# Fitting a minibinder to a glycosyltransferase domain

The target, a glycosyltransferase subfamily 4-like N-terminal domain-containing protein from Sporolactobacillus inulinus, posed a problem of mixed chemistry. A binder had to cover aromatic and aliphatic side chains while satisfying the backbone hydrogen bonds of a β-strand.

Target sequence: MDHLSVKLLVISPFVPYDHVDHAGGQIHNFYLKKFQKSPHFDLRLLTCAFESELNKIDLGSHNIDNELIIKKSGMGRIIRGIYNLNSRFNLFNTYGGELSGFFKSKVLTHLRKLKKEKYNPDVIILVWTQSAFLIEKIQEYYPHAKYILVEHDVTFLGMKRKYNLENNKV

Starting binder, 72 residues: MNWEKFEQVVLETFNFDLSDGRPNVVIAVPAPEGVKEEELLEELRKLSTEELKKRVGKYIPNFEVVVIPPDN

Modelled complex:
């Protein structure tokens, strides 16, 4: 392979932006913007945002190429109502719960679009567990890519009690 | 998180030669503030592919774990 930079696709269920109000999002925002400034990487972001976040997003001012999945308030209310009813009465099987089903469907739609555009990333970063659950399906589109799973929460690995107790001693 | 270390991890992962049995999956864990990185890595190395499958819903038979230290 002969190219000047690494094609890097970052997939994230939560759009990063300056002053996002959770620690994992602040870390994600930090390294995403470092990737954009690095001469080693040709960055593209596939991520998800609520309509209420649209005025906070700063991807365009940083020239970050992105595919944005938007959760509309009206559609989100209807979808949440259907999932809440299903959760209460178990009316139909939804794989991976409410958010993962919607997120999965939209991610795969965007991957199909990227394949049609002949985009072929060298490395794919899956941020948080919600993205990591999709690795098998994403590998169907990009079987030769290398994968990095970024886990911001050690409780994913069953270590919550140990590290929460140690952190509380500070 | 330490950017220089994370950049290095991504570049090294790009250079993996999968035909040599190197993993095509790296699990990167930013160390929480106040956590000793060596202790975290030791615990993460105890992960099995079966335990990981239970948590991410996929059998990943060949993976590497890396701890990313905090940025001071």
């Amino acid at each position: 392979m002969d190219h000047l930079s690494v094609k890097l696709l970052v997939i994230s269920p939560f759009v990063p932006y300056d002053h996002v109000d959770h620690a994992g999002g602040q870390i994600h925002n930090f390294y995403l913007k470092k990737f954009q400034k690095s001469p080693h990487f040709d960055l593209r972001l596939l991520t998800c945002a609520f309509e209420s976040e649209l005025n906070k997003i700063d991807l365009g001012s940083h020239n970050i190429d992105n595919e944005l999945i938007i959760k509309k308030s009206g559609m989100g209310r209807i979808i949440r109502g259907i999932y809440n009813l299903n959760s209460r009465f178990n009316l139909f099987n939804t794989y991976g719960g409410e958010l993962s089903g919607f997120f999965k469907s939209k991610v795969l739609t965007h991957l199909r679009k990227l394949k049609k555009e002949k985009y072929n990333p060298d490395v794919i970063i899956l941020v948080w567990t919600q993205s990591a659950f999709l690795i098998e399906k994403i590998q169907e589109y990009y079987p030769h890519a290398k994968y990095i799973l970024v886990e911001h929460d050690v409780t994913f690995l069953g270590m919550k009690r140990k590290y929460n107790l140690e952190n509380n001693k500070v | 998180m330490n950017w220089e270390k994370f950049e290095q991890v991504v570049l090294e992962t790009f250079n993996f030669d999968l035909s040599d049995g190197r993993p095509n999956v790296v699990i990167a864990v930013p160390a929480p503030e106040g956590v000793k990185e060596e202790e975290l890595l030791e615990e993460l190395r105890k992960l099995s592919t079966e335990e990981l499958k239970k948590r991410v819903g996929k059998y990943i038979p060949n993976f590497e774990v890396v701890v990313i230290p905090p940025d001071n």

The binder's first helix lay against target Tyr31, Phe35 and Phe41, its strand paired with target Tyr147 to Glu151, and its second helix met target Phe156 to Met159. All structures were predicted and all effects came from comparing computed interface scores, so nothing here was measured.

## The first helix and the strand

The first mutant changed binder Thr13 to Lys, Pro30 to Asn and Gly34 to Tyr, and the modelled interface deteriorated sharply. Lys13 lost threonine's contacts with target Lys146 and Ile148, perhaps through charge repulsion. Asn30 gave up target Val150 but made a backbone hydrogen bond to Glu151, and Tyr34 reached target Tyr163 and Asn167. No single edit could be blamed.

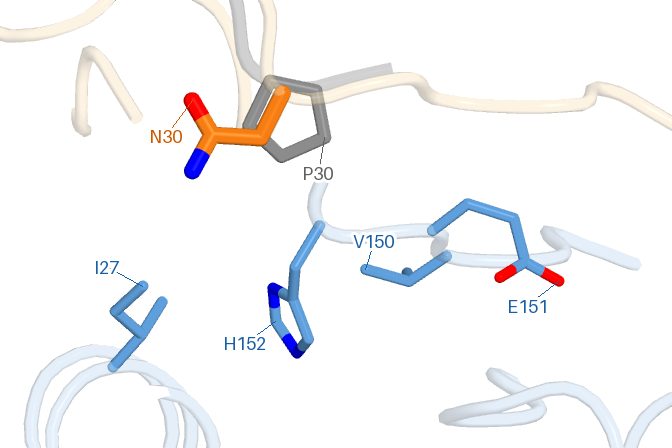
Binder Pro30 to Asn near target Val150, Glu151 and His152, with the old side chain gray, the new one orange and the target blue. Here and below, any dashes link polar atoms that lie close in one sampled model; only those that persist from model to model count as bonds in the text.

Binder Phe16 to Glu, Ile27 to Asp and Glu39 to Tyr were together predicted to be very damaging. Glu16 kept the backbone hydrogen bond to target Lys146, and Tyr39 found no stable partner. Asp27 lost the contact with target Leu149, and the pose shifted. A carboxylate beside that leucine was a plausible cause.

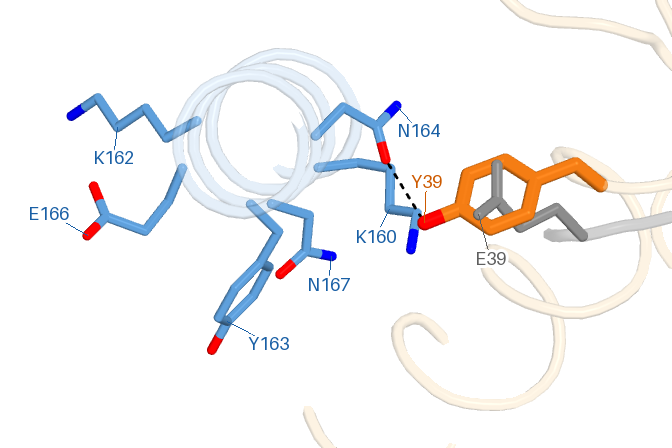
Binder Glu39 to Tyr, with target Lys162, Tyr163 and Asn167.

With binder Phe6 to Gly alone, the design was predicted to bind far worse. The ring had nestled against target Tyr31, Phe35 and Val150, and glycine replaced none of that. The edit probably left a cavity and loosened the helix, whose Glu7 also lost its hydrogen bond to target Ser38.

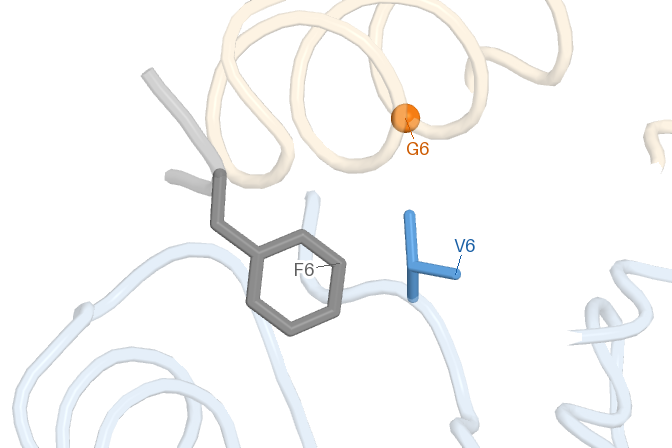
Binder Phe6 to Gly near target Val6, with the old binder laid onto the new pose.

Changing binder Phe14 to Val gave a mutant much inferior by the score. Valine retained target Val6, Val123 and the backbone bond to Lys146, but no longer reached Asp122. It was probably too short, and β-branched residues also suit helices poorly.

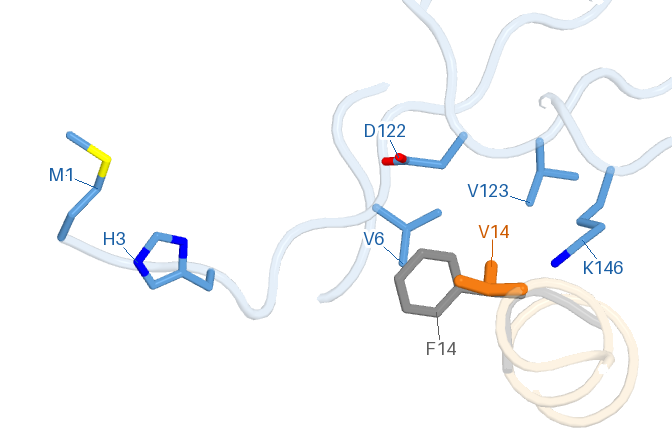
Binder Phe14 to Val, with target Val6, Asp122, Val123 and Lys146.

Next came binder Glu7 to Asp, Ile27 to Lys and Lys58 to Asp, predicted to be severely damaging. The complex could not be modelled reliably, so there were no new contacts to read. Glu7 had engaged target Ser38 and Phe41, while Lys58 had no regular partner. Placing a charge beside target Leu149 was again a suspect, though unproven.

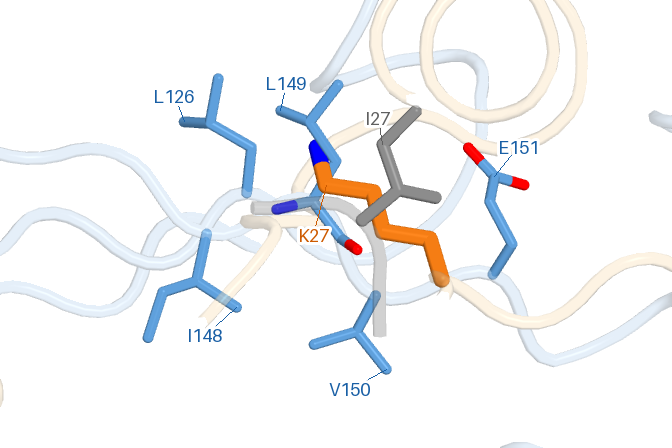
Binder Ile27 to Lys near target Leu149 and Glu151, with the mutant laid onto the earlier design's pose.

## The two helices

Binder Glu7 to Leu, Phe16 to Tyr and Arg55 to Gln were predicted to be tolerated, with essentially no change. Leu7 kept target Phe41 without the Ser38 hydrogen bond, and Tyr16 kept the backbone bond to target Lys146. Gln55 lost arginine's hydrogen bond to the target Phe156 backbone and its contact with Leu157. Neither lost bond seemed essential, but the start remained the running best.

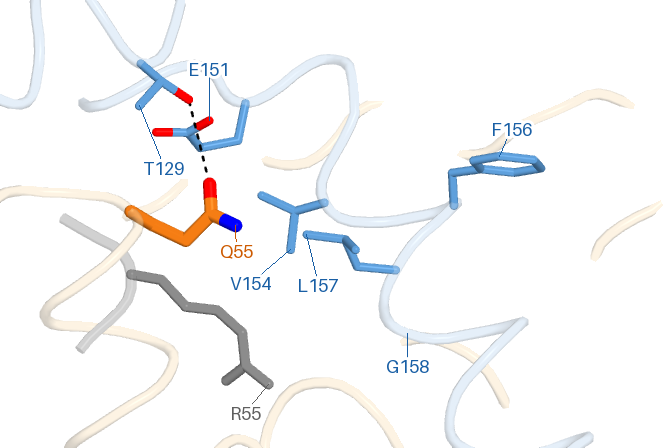
Binder Arg55 to Gln, with target Thr129, Val154, Phe156 and Leu157.

The modelled interface deteriorated greatly with binder Phe14 to Ile, Arg55 to Leu and Ile60 to Leu. Like valine, Ile14 missed target Asp122, and it also lost the Lys146 bond. Leu55 only grazed the target, and Leu60 made no lasting contact. The earlier valine result pointed toward position 14, without clearing the other edits.

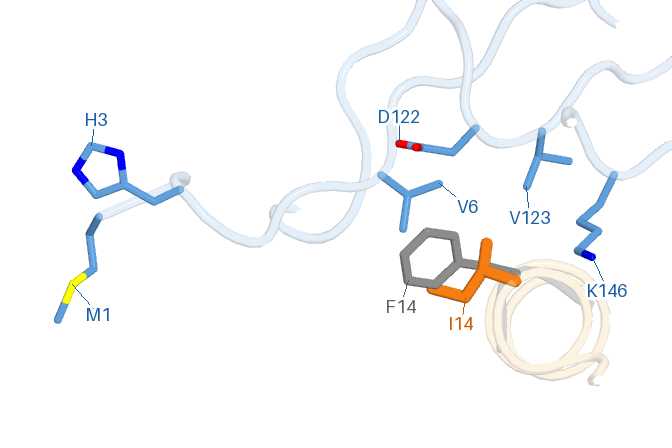
Binder Phe14 to Ile, with target Val6, Asp122, Val123 and Lys146.

Binder Leu44 to Tyr was predicted to be advantageous and became the running best. Leucine had touched target Leu157 and Met159, whereas tyrosine kept only Met159. The pose shifted, however, bringing binder Leu52 against target Glu151 and binder Val56 against target Ala132. The larger ring may have helped by reseating the second helix, since its own contacts did not explain the gain.

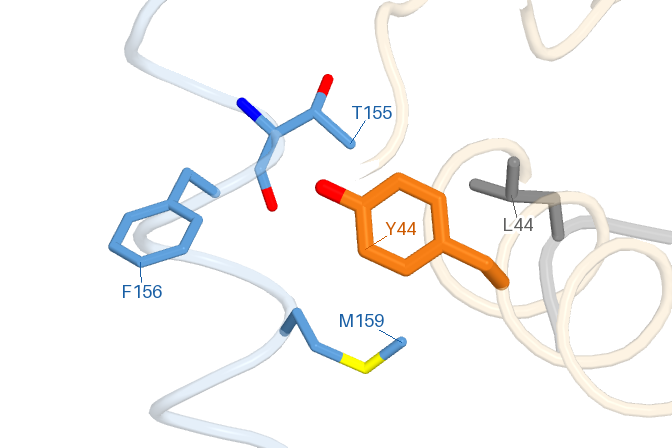
Binder Leu44 to Tyr near target Thr155, Phe156 and Met159, with the old binder laid onto the new pose.

## The strand and its flanking helices

On the Tyr44 background, binder Ala28 to Leu left the modelled interface about as good as before and was not kept. The backbone pairing with target Leu149 and Glu151 survived, and the side chain added contacts with Ile148 and Val150. There was apparently room for leucine but little reward.

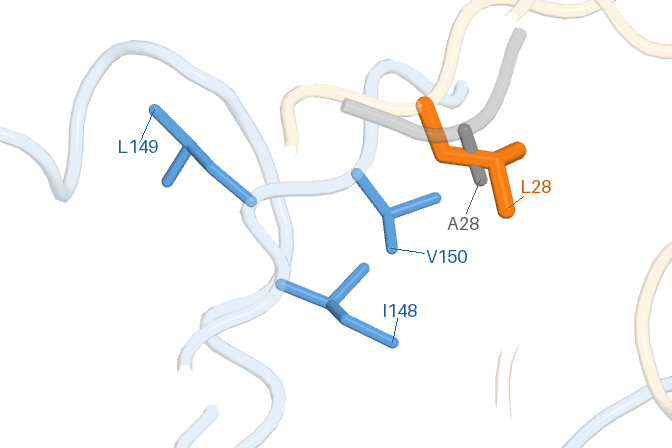
Binder Ala28 to Leu, with target Ile148, Leu149 and Val150.

A mutant carrying binder Asn15 to Ser was predicted to bind much worse. Both side chains merely brushed target Lys146, so the local contacts offered no explanation. Asparagine may have helped terminate the first helix.

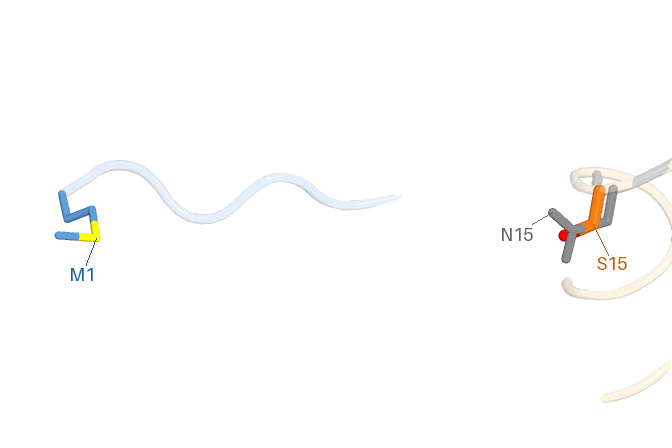
Binder Asn15 to Ser, with target Met1.

With binder Trp3 to Tyr, Phe16 to Arg and Glu51 to Tyr, the modelled interface improved, and all three edits entered the running best. Tyr3 held target Tyr31, Lys34 and Phe35 and added Phe30. Arg16 kept the backbone bond to target Lys146 but no longer rested against it. Where Glu51 had made no consistent contact, Tyr51 lay against target Phe156 and Met159. An aromatic ring suited that greasy patch, although the credit could not be divided.

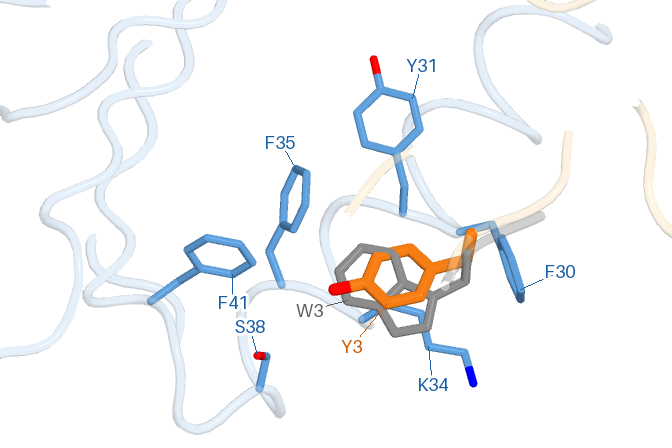
Binder Trp3 to Tyr, with target Phe30, Tyr31, Lys34 and Phe35.

Adding binder Val29 to Tyr, Ser48 to Ile and Ile60 to Phe made the design far inferior by the score. Tyr29 gained target Val154 and firmer contact with Glu151, Ile48 traded target Phe156 for Met159, and Phe60 traded target Ala132 for Leu149. Binder Val56 also left Ala132, so the added bulk may have displaced the second helix.

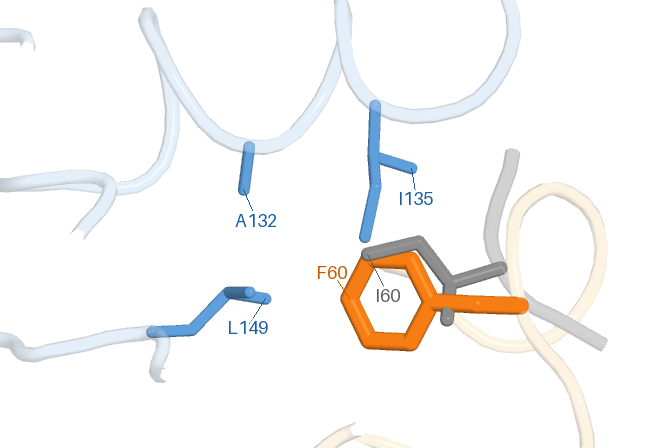
Binder Ile60 to Phe, with target Ala132, Ile135 and Leu149.

Binder Phe6 to Met, Leu11 to His and Ile27 to Leu were predicted to be damaging, though less drastically. All kept their target partners: Tyr31 and Phe35 for Met6, which added Val150, His40 and Phe41 for His11, and Leu149 for Leu27. Binder Met1 and Tyr3 slipped off target Tyr31, suggesting a poorer fit despite similar contacts.

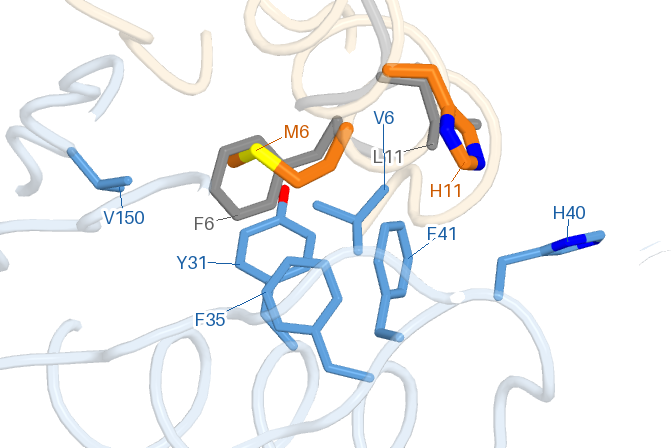
Binder Phe6 to Met and Leu11 to His, with target Tyr31, Phe35, His40 and Phe41.

## The second helix

Reverting binder Tyr44 to Leu made the modelled interface deteriorate steeply. Tyrosine had by then settled against target Phe156 and Lys160, and leucine held no target residue steadily. The pose moved and binder Tyr51 lost target Met159, supporting the idea that the ring at 44 positioned this helix.

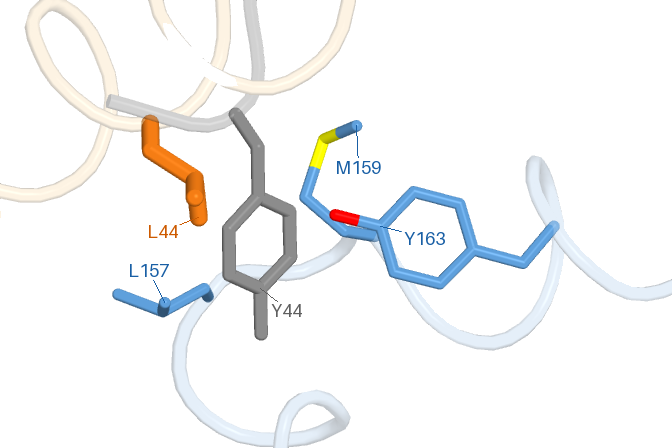
Binder Tyr44 to Leu near target Leu157, Met159 and Tyr163, with the old binder laid onto the new pose.

For binder Leu52 to Ser, the prediction was much weaker binding. Leucine had only skimmed target Thr129 and Glu151, yet with serine, which made no stable contact, the pose shifted and binder Tyr51 again lost target Met159. Leu52 may have supported the binder's own core.

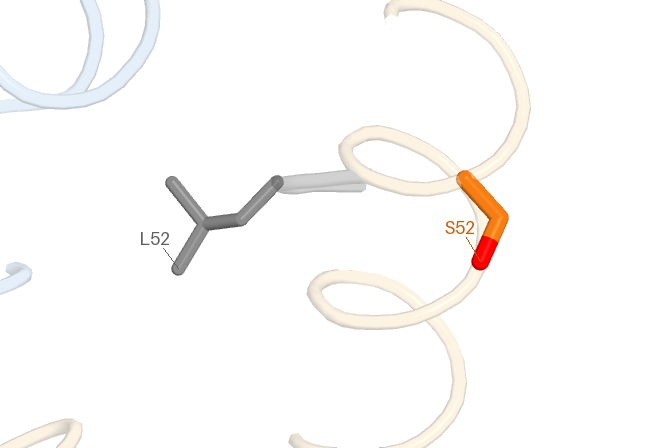
Binder Leu52 to Ser, with the old binder laid onto the new pose and no target residue close enough to be drawn.

## What the target wants

The best design carried Trp3 to Tyr, Phe16 to Arg, Leu44 to Tyr and Glu51 to Tyr. It was far superior to the start by the score, with a confidently predicted interface.

Final binder: MNYEKFEQVVLETFNRDLSDGRPNVVIAVPAPEGVKEEELLEEYRKLSTEYLKKRVGKYIPNFEVVVIPPDN

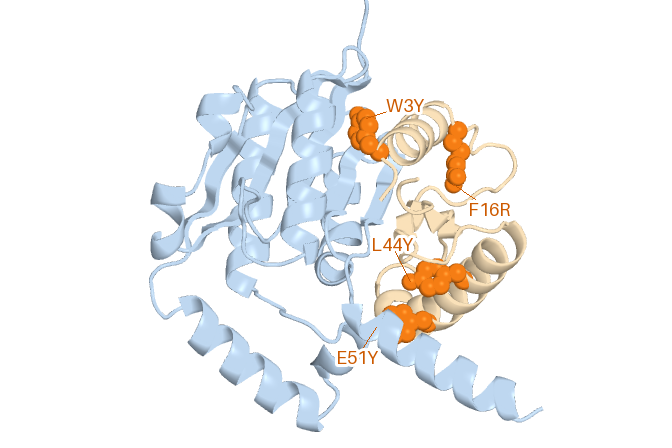
The final complex, with the target pale blue, the binder pale orange and the side chains that differ from the start as orange spheres.

On the first helix, the predictions favored aromatics at binder positions 3 and 6 against target Tyr31 and Phe35, and phenylalanine at 14 against target Val6, Asp122 and Val123. Binder Val10 and Leu11 covered target Phe41, while positions 7 and 16 appeared more forgiving.

The binder strand paired through the backbone of Asn24, Val26 and Ala28 with target Tyr147, Leu149 and Glu151. Isoleucine at 27 seemed preferred beside target Leu149, although its replacements were only tested in combination. On the second helix, the predictions favored Tyr44 against target Phe156 and Lys160 and, less certainly, Tyr51 against target Phe156 and Met159.

They argued against shrinking binder Phe6, Phe14, Tyr44 or Leu52, against serine at 15 and, tentatively, against charge at 27 or combined extra bulk at 29, 48 and 60.